# Mutating a minibinder against a nuclear transport factor 2 family protein

The target was a nuclear transport factor 2 family protein from a Euryarchaeota archaeon.

Target sequence: MWMTSVWTGTMNESDTKVSSKEAAALVSAFYESLARGRMVDALDLVATDAVLRDESGNESRGIGAIARSLLPYREPNEIALERIESTGPDVHVQFRTKKRARRYRGSISVDRGRIRSVRLERTS

Starting binder sequence: SSESEIESRVVDLLEISFKNRSLRDDDAIRRLIRVIRQFLSEVAEEKEGDSSSVISEKLRALEREFISILEDEN

A model of the two together, with the target as the first chain:
């Protein structure tokens, strides 16, 4: 079945709005998976060629480097998402870590159902 | 416990994959992630039944598949 008639109501901002809702949901699922200690589920949401820039400006390029950078945070409840907002194609998060009690702000881009870039800044 | 041991073995396999000098291909890492997710799904399903020897066999099968992927990339 094609749902074209289901869409007759309103398609205003549907591309941007659907993309923003999908992006926020995906990023939320990523952090929920990490918080549950489900690192492999979290990594499945990351693009194979994704890039992560940490708070020191170091870049982890590719899913392998990103996975290595996340190993220290694999314990359940180590990372906790505190706030998530989407703005167009970007998702902005605030989260904290438990062991070192640090807080971060992240800018995350999502493309076609996968996290493609992450830029982190420590805020405390 | 056997659940903790299984999770520890999975983490060990991930670390081996990330430190493997011969496995630098991110596509191979993606494939290993998929294989691990399938294994964990099967383990969860098996815990509903009589499962200890079946889970051990699945773990050994996972380890063989890891080795096969590593050999294909080298």
């Amino acid at each position: 079945m094609w749902m074209t008639s289901v869409w007759t109501g309103t398609m205003n901002e549907s591309d941007t709005k659907v993309s923003s809702k999908e992006a926020a949901a995906l990023v939320s699922a990523f952090y929920e998976s990490l918080a549950r200690g489900r690192m492999v589920d979290a990594l499945d949401l990351v693009a194979t060629d994704a890039v992560l820039r940490d708070e020191s400006g170091n870049e982890s390029r590719g899913i392998g480097a990103i996975a290595r950078s996340l190993l220290p945070y694999r314990e359940p409840n180590e990372i906790a998402l505190e706030r998530i907002e989407s703005t167009g194609p970007d998702v902005h998060v605030q989260f904290r870590t438990k062991k070192r009690a640090r807080r971060y702000r992240g800018s995350i881009s999502v493309d076609r159902g996968r996290i493609r870039s992450v830029r982190l800044e420590r805020t405390s | 416990s056997s659940e903790s041991e299984i999770e520890s073995r999975v983490v060990d396999l991930l670390e081996i994959s990330f430190k493997n000098r011969s496995l630098r291909d991110d596509d191979a890492i993606r494939r290993l992630i998929r294989v691990i997710r399938q294994f964990l799904s099967e383990v969860a399903e098996e815990k509903e039944g009589d499962s200890s020897s079946v889970i051990s066999e699945k773990l050994r099968a996972l380890e063989r598949e890891f080795i096969s992927i590593l050999e294909d990339e080298n």

All structures and effects on binding were computed, and none was tested by experiment.

## The binder's helices and their connecting loop

Step 1 changed the binder's Phe18 to Leu and Asp26 to Glu. Phe18, in helix 1, had rested against target Ala67 and Leu71. Asp26, in helix 2, had touched target Gly62 and Ile63 and hydrogen-bonded to the Gly64 backbone. With these mutations, the binder was predicted to grip the target far worse, and the starting design remained the parent, the best design so far. The variant could not be placed reliably, so neither mutation could be singled out.

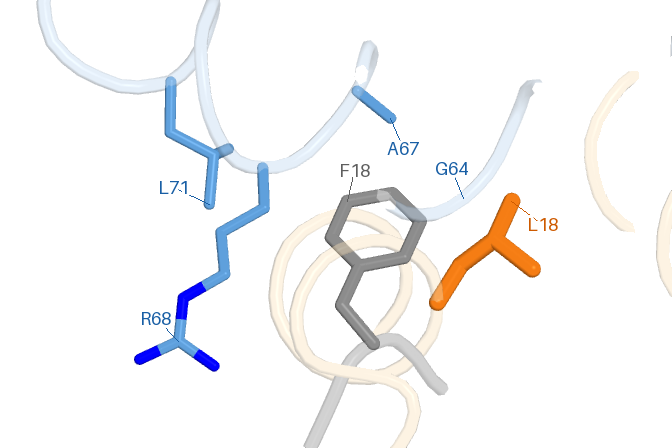
Phe18 to Leu on the parent's pose near target Ala67 and Leu71, with the old side chain gray, the new one orange and target residues blue. Dashes in these pictures mark polar contacts in a single prediction; only those that persist from model to model count as bonds in the text.

Step 2 changed the binder's Arg24 to Lys in the loop and Asp27 to Glu in helix 2. Arg24 had no consistent partner, and Asp27 had grazed target Thr48. The variant was predicted to associate more readily and became the parent. Lys24 now brushed Thr48 and Glu27 made no lasting contact, which hardly explained the gain. It may have been indirect, since binder Glu7 acquired a salt bridge to target Arg74.

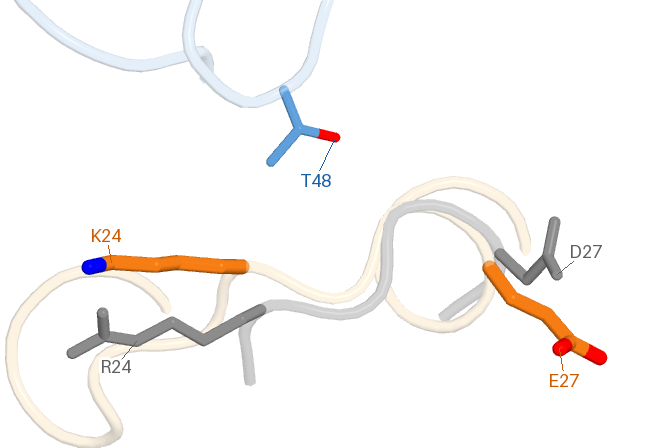
Arg24 to Lys and Asp27 to Glu near target Thr48, with the old binder laid onto the new pose.

## Around target Arg68 and Leu43

Step 3 changed Asp12 to Ile in binder helix 1, where the aspartate had formed a salt bridge with target Arg68. Afterward the binder showed a large predicted loss in affinity, and the parent was kept. No dependable pose emerged. Losing the charge pair plausibly cost more than this particular parent's other contacts could make up.

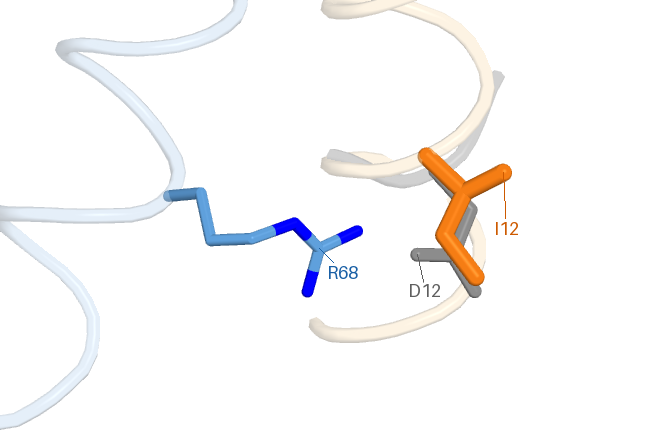
Asp12 to Ile beside target Arg68, laid onto the parent's pose.

Step 4 combined the same Asp12 to Ile with Glu7 to Leu and Ile33 to Leu. Binder Glu7 had paired with target Arg74, and Ile33, in helix 2, had leaned on target Asp44. For this variant, the predicted strength of binding grew, and all three mutations were carried forward. Leu7 lay against target Met39 and Arg74, Leu33 reached target Val40 and Leu43 as well as Asp44, and Ile12 only skimmed Arg68. The added nonpolar packing probably outweighed the lost salt bridges, though neither leucine was tested alone. A mutation that was damaging by itself had proved tolerable in a new setting.

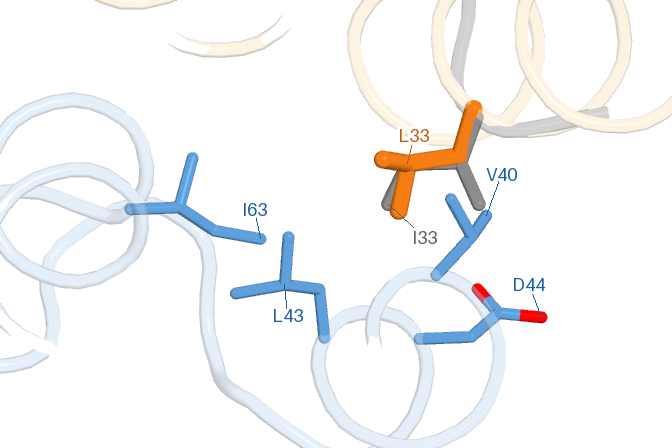
Ile33 to Leu among target Val40, Leu43, Asp44 and Ile63.

Step 5 changed the binder's Glu15 to Ser and Leu33 to Lys. Glu15 had lain along target Gly64 and Ala65 and formed a salt bridge with Arg68, while Leu33 had covered target Val40, Leu43 and Asp44. On evaluation, the pair badly hurt predicted binding and was dropped. With no reliable pose, the cause could only be inferred: serine could not keep the charge pair, and lysine brought a charge onto a largely nonpolar patch.

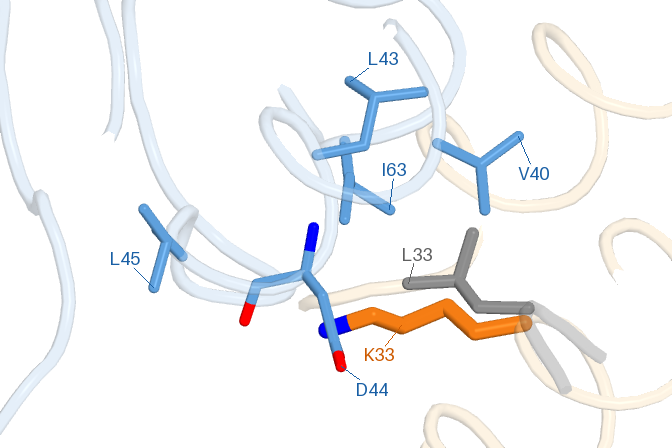
Leu33 to Lys near target Val40, Leu43 and Asp44, laid onto the parent's pose.

Step 6 changed only Glu15 to Asp, shortening the binder's acid beside target Gly64, Ala65 and Arg68 by one methylene group. This binder was expected to grip the target better and became the parent. Asp15 kept the salt bridge and the packing against Gly64 and Arg68, but no longer rested on Ala65. The shorter side chain may have held the same charge pair while giving up less freedom of movement.

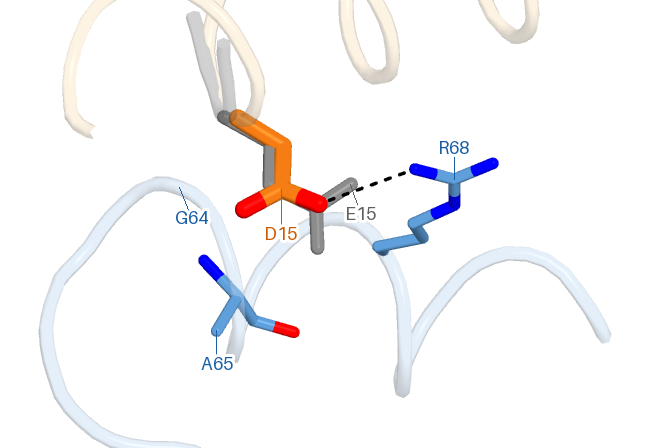
Glu15 to Asp beside target Gly64, Ala65 and Arg68.

## The target surface from Ile63 to Glu75

Step 7 changed Ser4 to Leu, Val11 to Ile and Leu14 to Phe along binder helix 1. Ser4 had hydrogen-bonded to target Arg74 and Glu75, Val11 had nestled against target Ala67, Arg68 and Leu71, and Leu14 had met target Gly64. The variant was predicted to associate far less readily than the parent and was discarded. It found no well-defined pose. Every replacement was larger, so crowding was a plausible cause, though its location was unresolved.

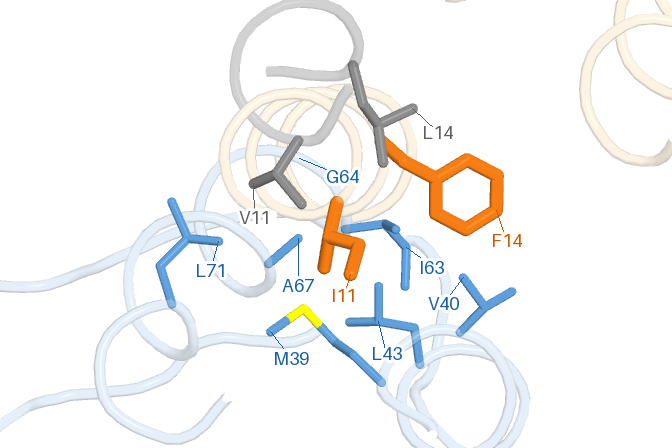
Val11 to Ile and Leu14 to Phe near target Gly64, Ala67 and Leu71, laid onto the parent's pose.

Step 8 changed the binder's Ser8 to Ala and Ile29 to Val. Ser8 had lightly touched target Leu71 and Arg74, and Ile29, in helix 2, had sat against target Thr48 and Ile63. The binder showed a computed gain in affinity, and both mutations were kept. Ala8 settled against Arg74, and Val29 retained the isoleucine's partners. Alanine's preference for helices or a more comfortable fit of valine could have contributed.

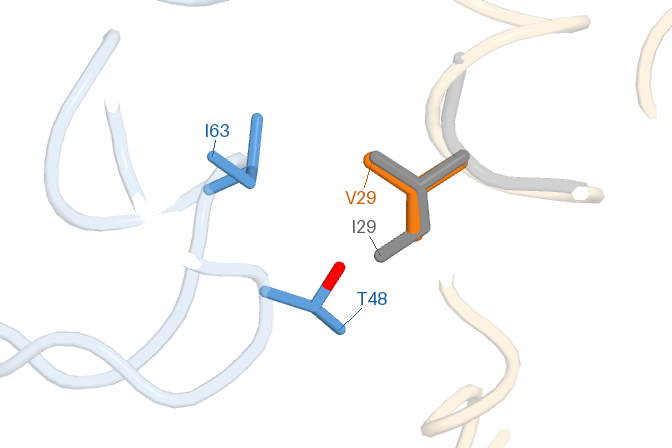
Ile29 to Val beside target Thr48 and Ile63.

Step 9 changed Ser4 to Gly and Ile16 to Asp in binder helix 1. Ser4 had hydrogen-bonded to target Arg74 and Glu75, whereas Ile16 had no regular partner. The modelled strength of binding grew, making this variant the parent. Gly4 kept a backbone hydrogen bond to Arg74, binder Ser1 picked up a hydrogen bond to Glu75, and Asp16 formed a salt bridge with target Arg68. Another acid beside that arginine was a reasonable explanation, although the mutations were not separated.

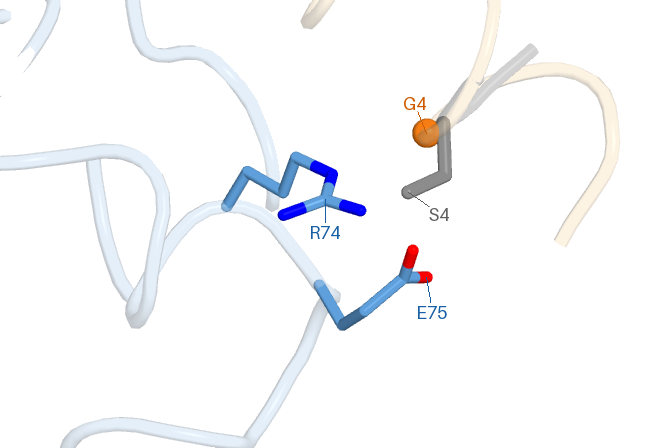
Ser4 to Gly beside target Arg74 and Glu75.

## Target Asp41 and Asp44, and the Arg74 loop

Step 10 changed Leu33 to Asp and Arg37 to Lys in binder helix 2. Leu33 had contacted target Val40, Leu43 and Asp44, and Arg37 had lain over Val40 while forming salt bridges with target Asp41 and Asp44. The pair severely hurt computed binding, and the parent stayed. No trustworthy pose was obtained. Asp33 would have put a negative charge beside nonpolar residues and another acid, and lysine may have spanned the target's aspartates less well than arginine.

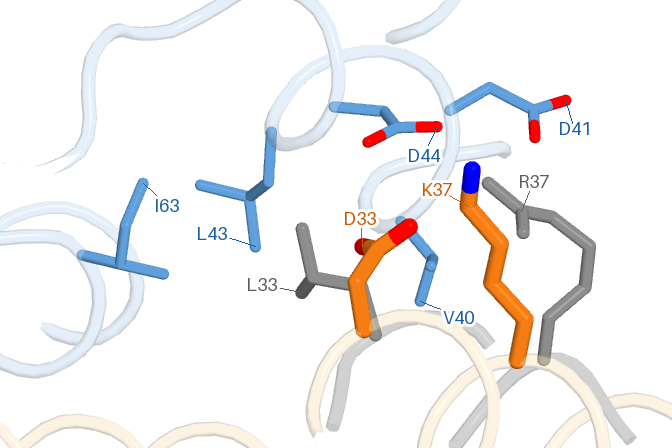
Leu33 to Asp and Arg37 to Lys near target Val40, Asp41, Leu43 and Asp44, laid onto the parent's pose.

Step 11 changed the binder's Lys24 to Gln, Arg30 to Gln and Leu33 to Phe. Lys24 had grazed target Thr48, and Leu33 had occupied the patch around target Leu43. Arg30 had hydrogen-bonded to Thr48 and the target backbone at Leu43, Asp44 and Val46, and formed a salt bridge with Asp44. This binder was predicted to grip far worse and was set aside. Gln24 still grazed Thr48 and Phe33 extended its packing to target Ile63, but Gln30 managed only a hydrogen bond to Asp44. The lost arginine network was the likeliest cause.

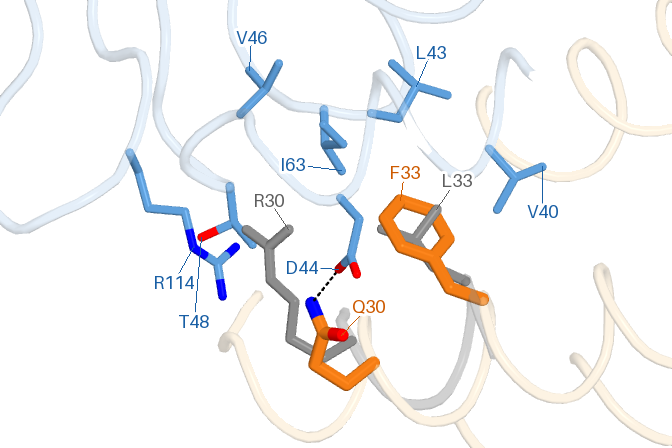
Arg30 to Gln and Leu33 to Phe among target Leu43, Asp44, Val46, Thr48 and Ile63.

Step 12 changed the binder's Gly4 to Leu and Glu73 to Gly. The Gly4 backbone had bonded to target Arg74, while Glu73, in the binder's tail, had no stable contact. The variant was expected to associate about as readily as the parent, which was retained. Leu4 kept the backbone bond and leaned on target Arg74 and Glu75, but binder Ser1, Leu7 and Ala8 lost contacts, perhaps cancelling the benefit. This tolerance suggested that the trouble in step 7 lay more with position 11 or 14.

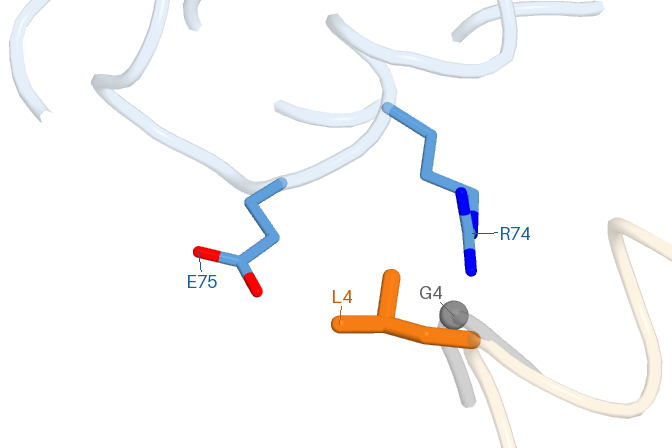
Gly4 to Leu beside target Arg74 and Glu75.

Step 13 changed the binder's Ala8 to Gly and Arg37 to Ser. Ala8 had touched target Leu71 and Arg74, and Arg37 had bridged target Asp41 and Asp44. The binder showed a predicted loss in affinity and was not kept. Both smaller residues made only glancing contact, and binder Asp16 lost its salt bridge to target Arg68. Missing charge pairs and thinner packing probably shared the blame.

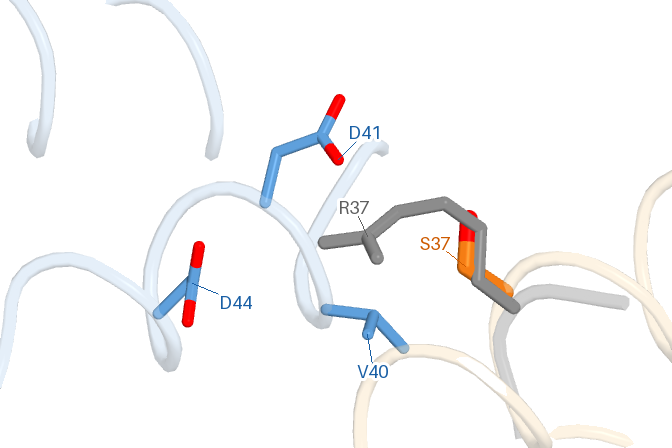
Arg37 to Ser near target Val40, Asp41 and Asp44.

Step 14 changed the binder's Asp16 to Gln and Leu40 to Lys. Asp16 had paired with target Arg68, and Leu40, in helix 2, had just reached target Val40. The predicted strength of binding shrank sharply, and the parent stood. Lys40 formed a salt bridge with target Asp41, but Gln16 had no steady partner, and the binder shifted, losing contacts with target Met39, Arg74 and Glu75. The new charge pair apparently could not compensate for loosening helix 1.

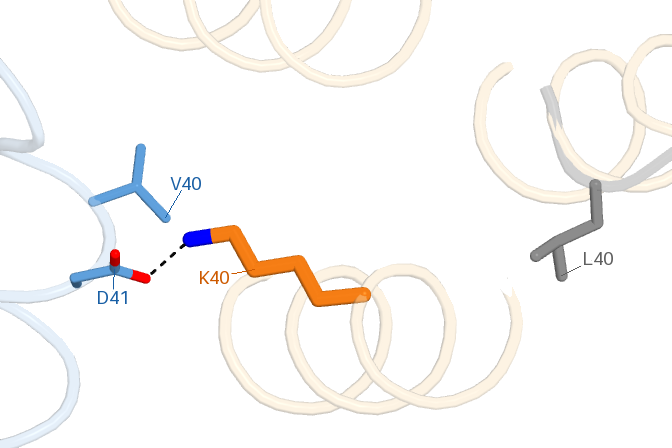
Leu40 to Lys near target Val40 and Asp41, with the old binder laid onto the new pose.

## The target surface from Met39 to Thr48

Step 15 changed only Arg30 to Asn, at the center of the binder's hydrogen bonds to target Leu43, Asp44, Val46 and Thr48. The mutation greatly hurt modelled binding and was rejected. Asn30 merely brushed target Arg114, and binder Asp26 lost its salt bridge to that residue. Asparagine seemingly lacked the reach and charge for this site, where arginine was favored despite the like charge of Arg114 nearby.

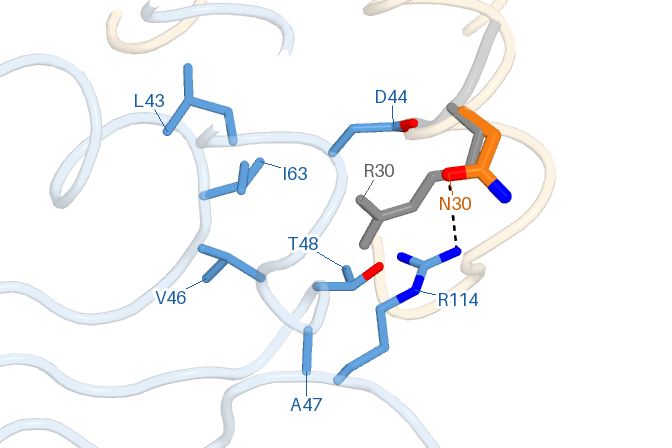
Arg30 to Asn near target Leu43, Asp44, Val46, Thr48 and Arg114.

Step 16 changed the binder's Glu5 to Trp, Asp15 to Ala and Arg30 to Glu. The old residues had formed salt bridges with target Arg74, Arg68 and Asp44, respectively. This binder was computed to grip far worse, leaving the parent in place. Its position on the target was uncertain. Each mutation removed a charge pair, and Glu30 would probably have been repelled by Asp44 and the nearby backbone oxygens.

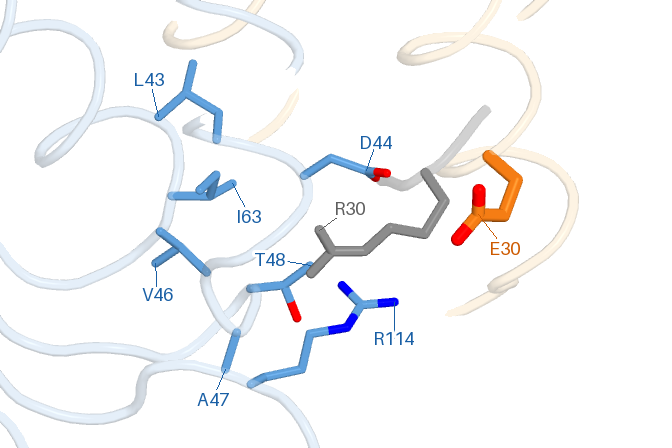
Arg30 to Glu near target Leu43, Asp44, Val46, Thr48 and Arg114.

Step 17 changed the binder's Leu7 to Phe and Leu33 to Ile. Leu7 had contacted target Met39 and Arg74, and Leu33 had covered target Val40, Leu43 and Asp44. The variant was predicted to associate about as readily as the parent and was not adopted. Phe7 spread across target Met39, Leu43 and Leu71, while Ile33 retained only Asp44. Packing gained at one position may have offset packing lost at the other.

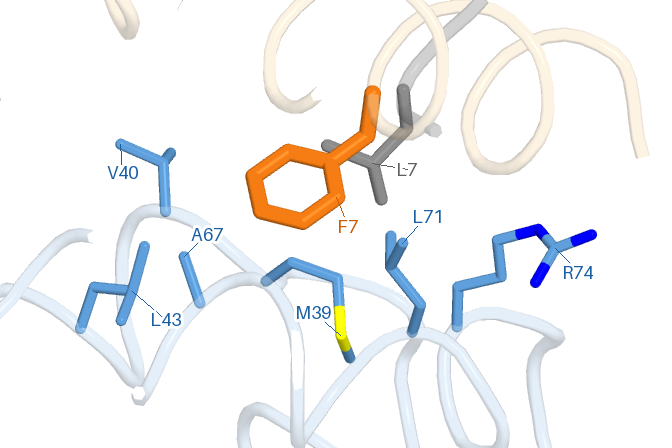
Leu7 to Phe among target Met39, Leu43, Leu71 and Arg74.

## The interface as a whole

The best design came from step 9 and was predicted to bind far better than the start. It carried Ser4 to Gly, Glu7 to Leu, Ser8 to Ala, Asp12 to Ile, Glu15 to Asp, Ile16 to Asp, Arg24 to Lys, Asp27 to Glu, Ile29 to Val and Ile33 to Leu.

Final binder sequence: SSEGEILARVVILLDDSFKNRSLKDDEAVRRLLRVIRQFLSEVAEEKEGDSSSVISEKLRALEREFISILEDEN

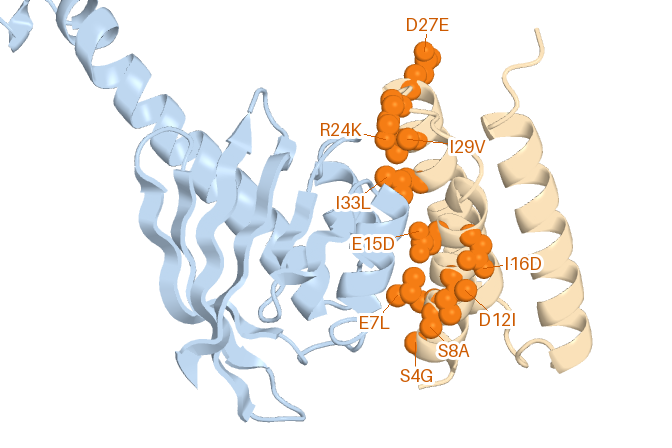
The final complex, with the target pale blue, the binder pale orange and side chains that differ from the start as orange spheres.

On binder helix 2, the predictions most clearly favored arginine at position 30, reaching target Asp44, Thr48 and the neighboring backbone. Combined mutations also supported arginine at 37 for target Asp41 and Asp44, and a nonpolar residue such as leucine at 33 for target Val40 and Leu43. Valine at 29 sufficed against target Ile63.

On binder helix 1, they favored acids facing target Arg68, with aspartate preferred over glutamate at 15 and another aspartate probably useful at 16. The favored designs also had a sizeable nonpolar residue at 7 against target Met39, and compact ones at 8 and 11 against target Leu71. Position 4 accepted different sizes.

The predictions argued against shortening binder Arg30 or removing salt bridges without compensation. With less certainty, since these mutations came in groups, they also argued against a charge at position 33 and added bulk at 11 and 14.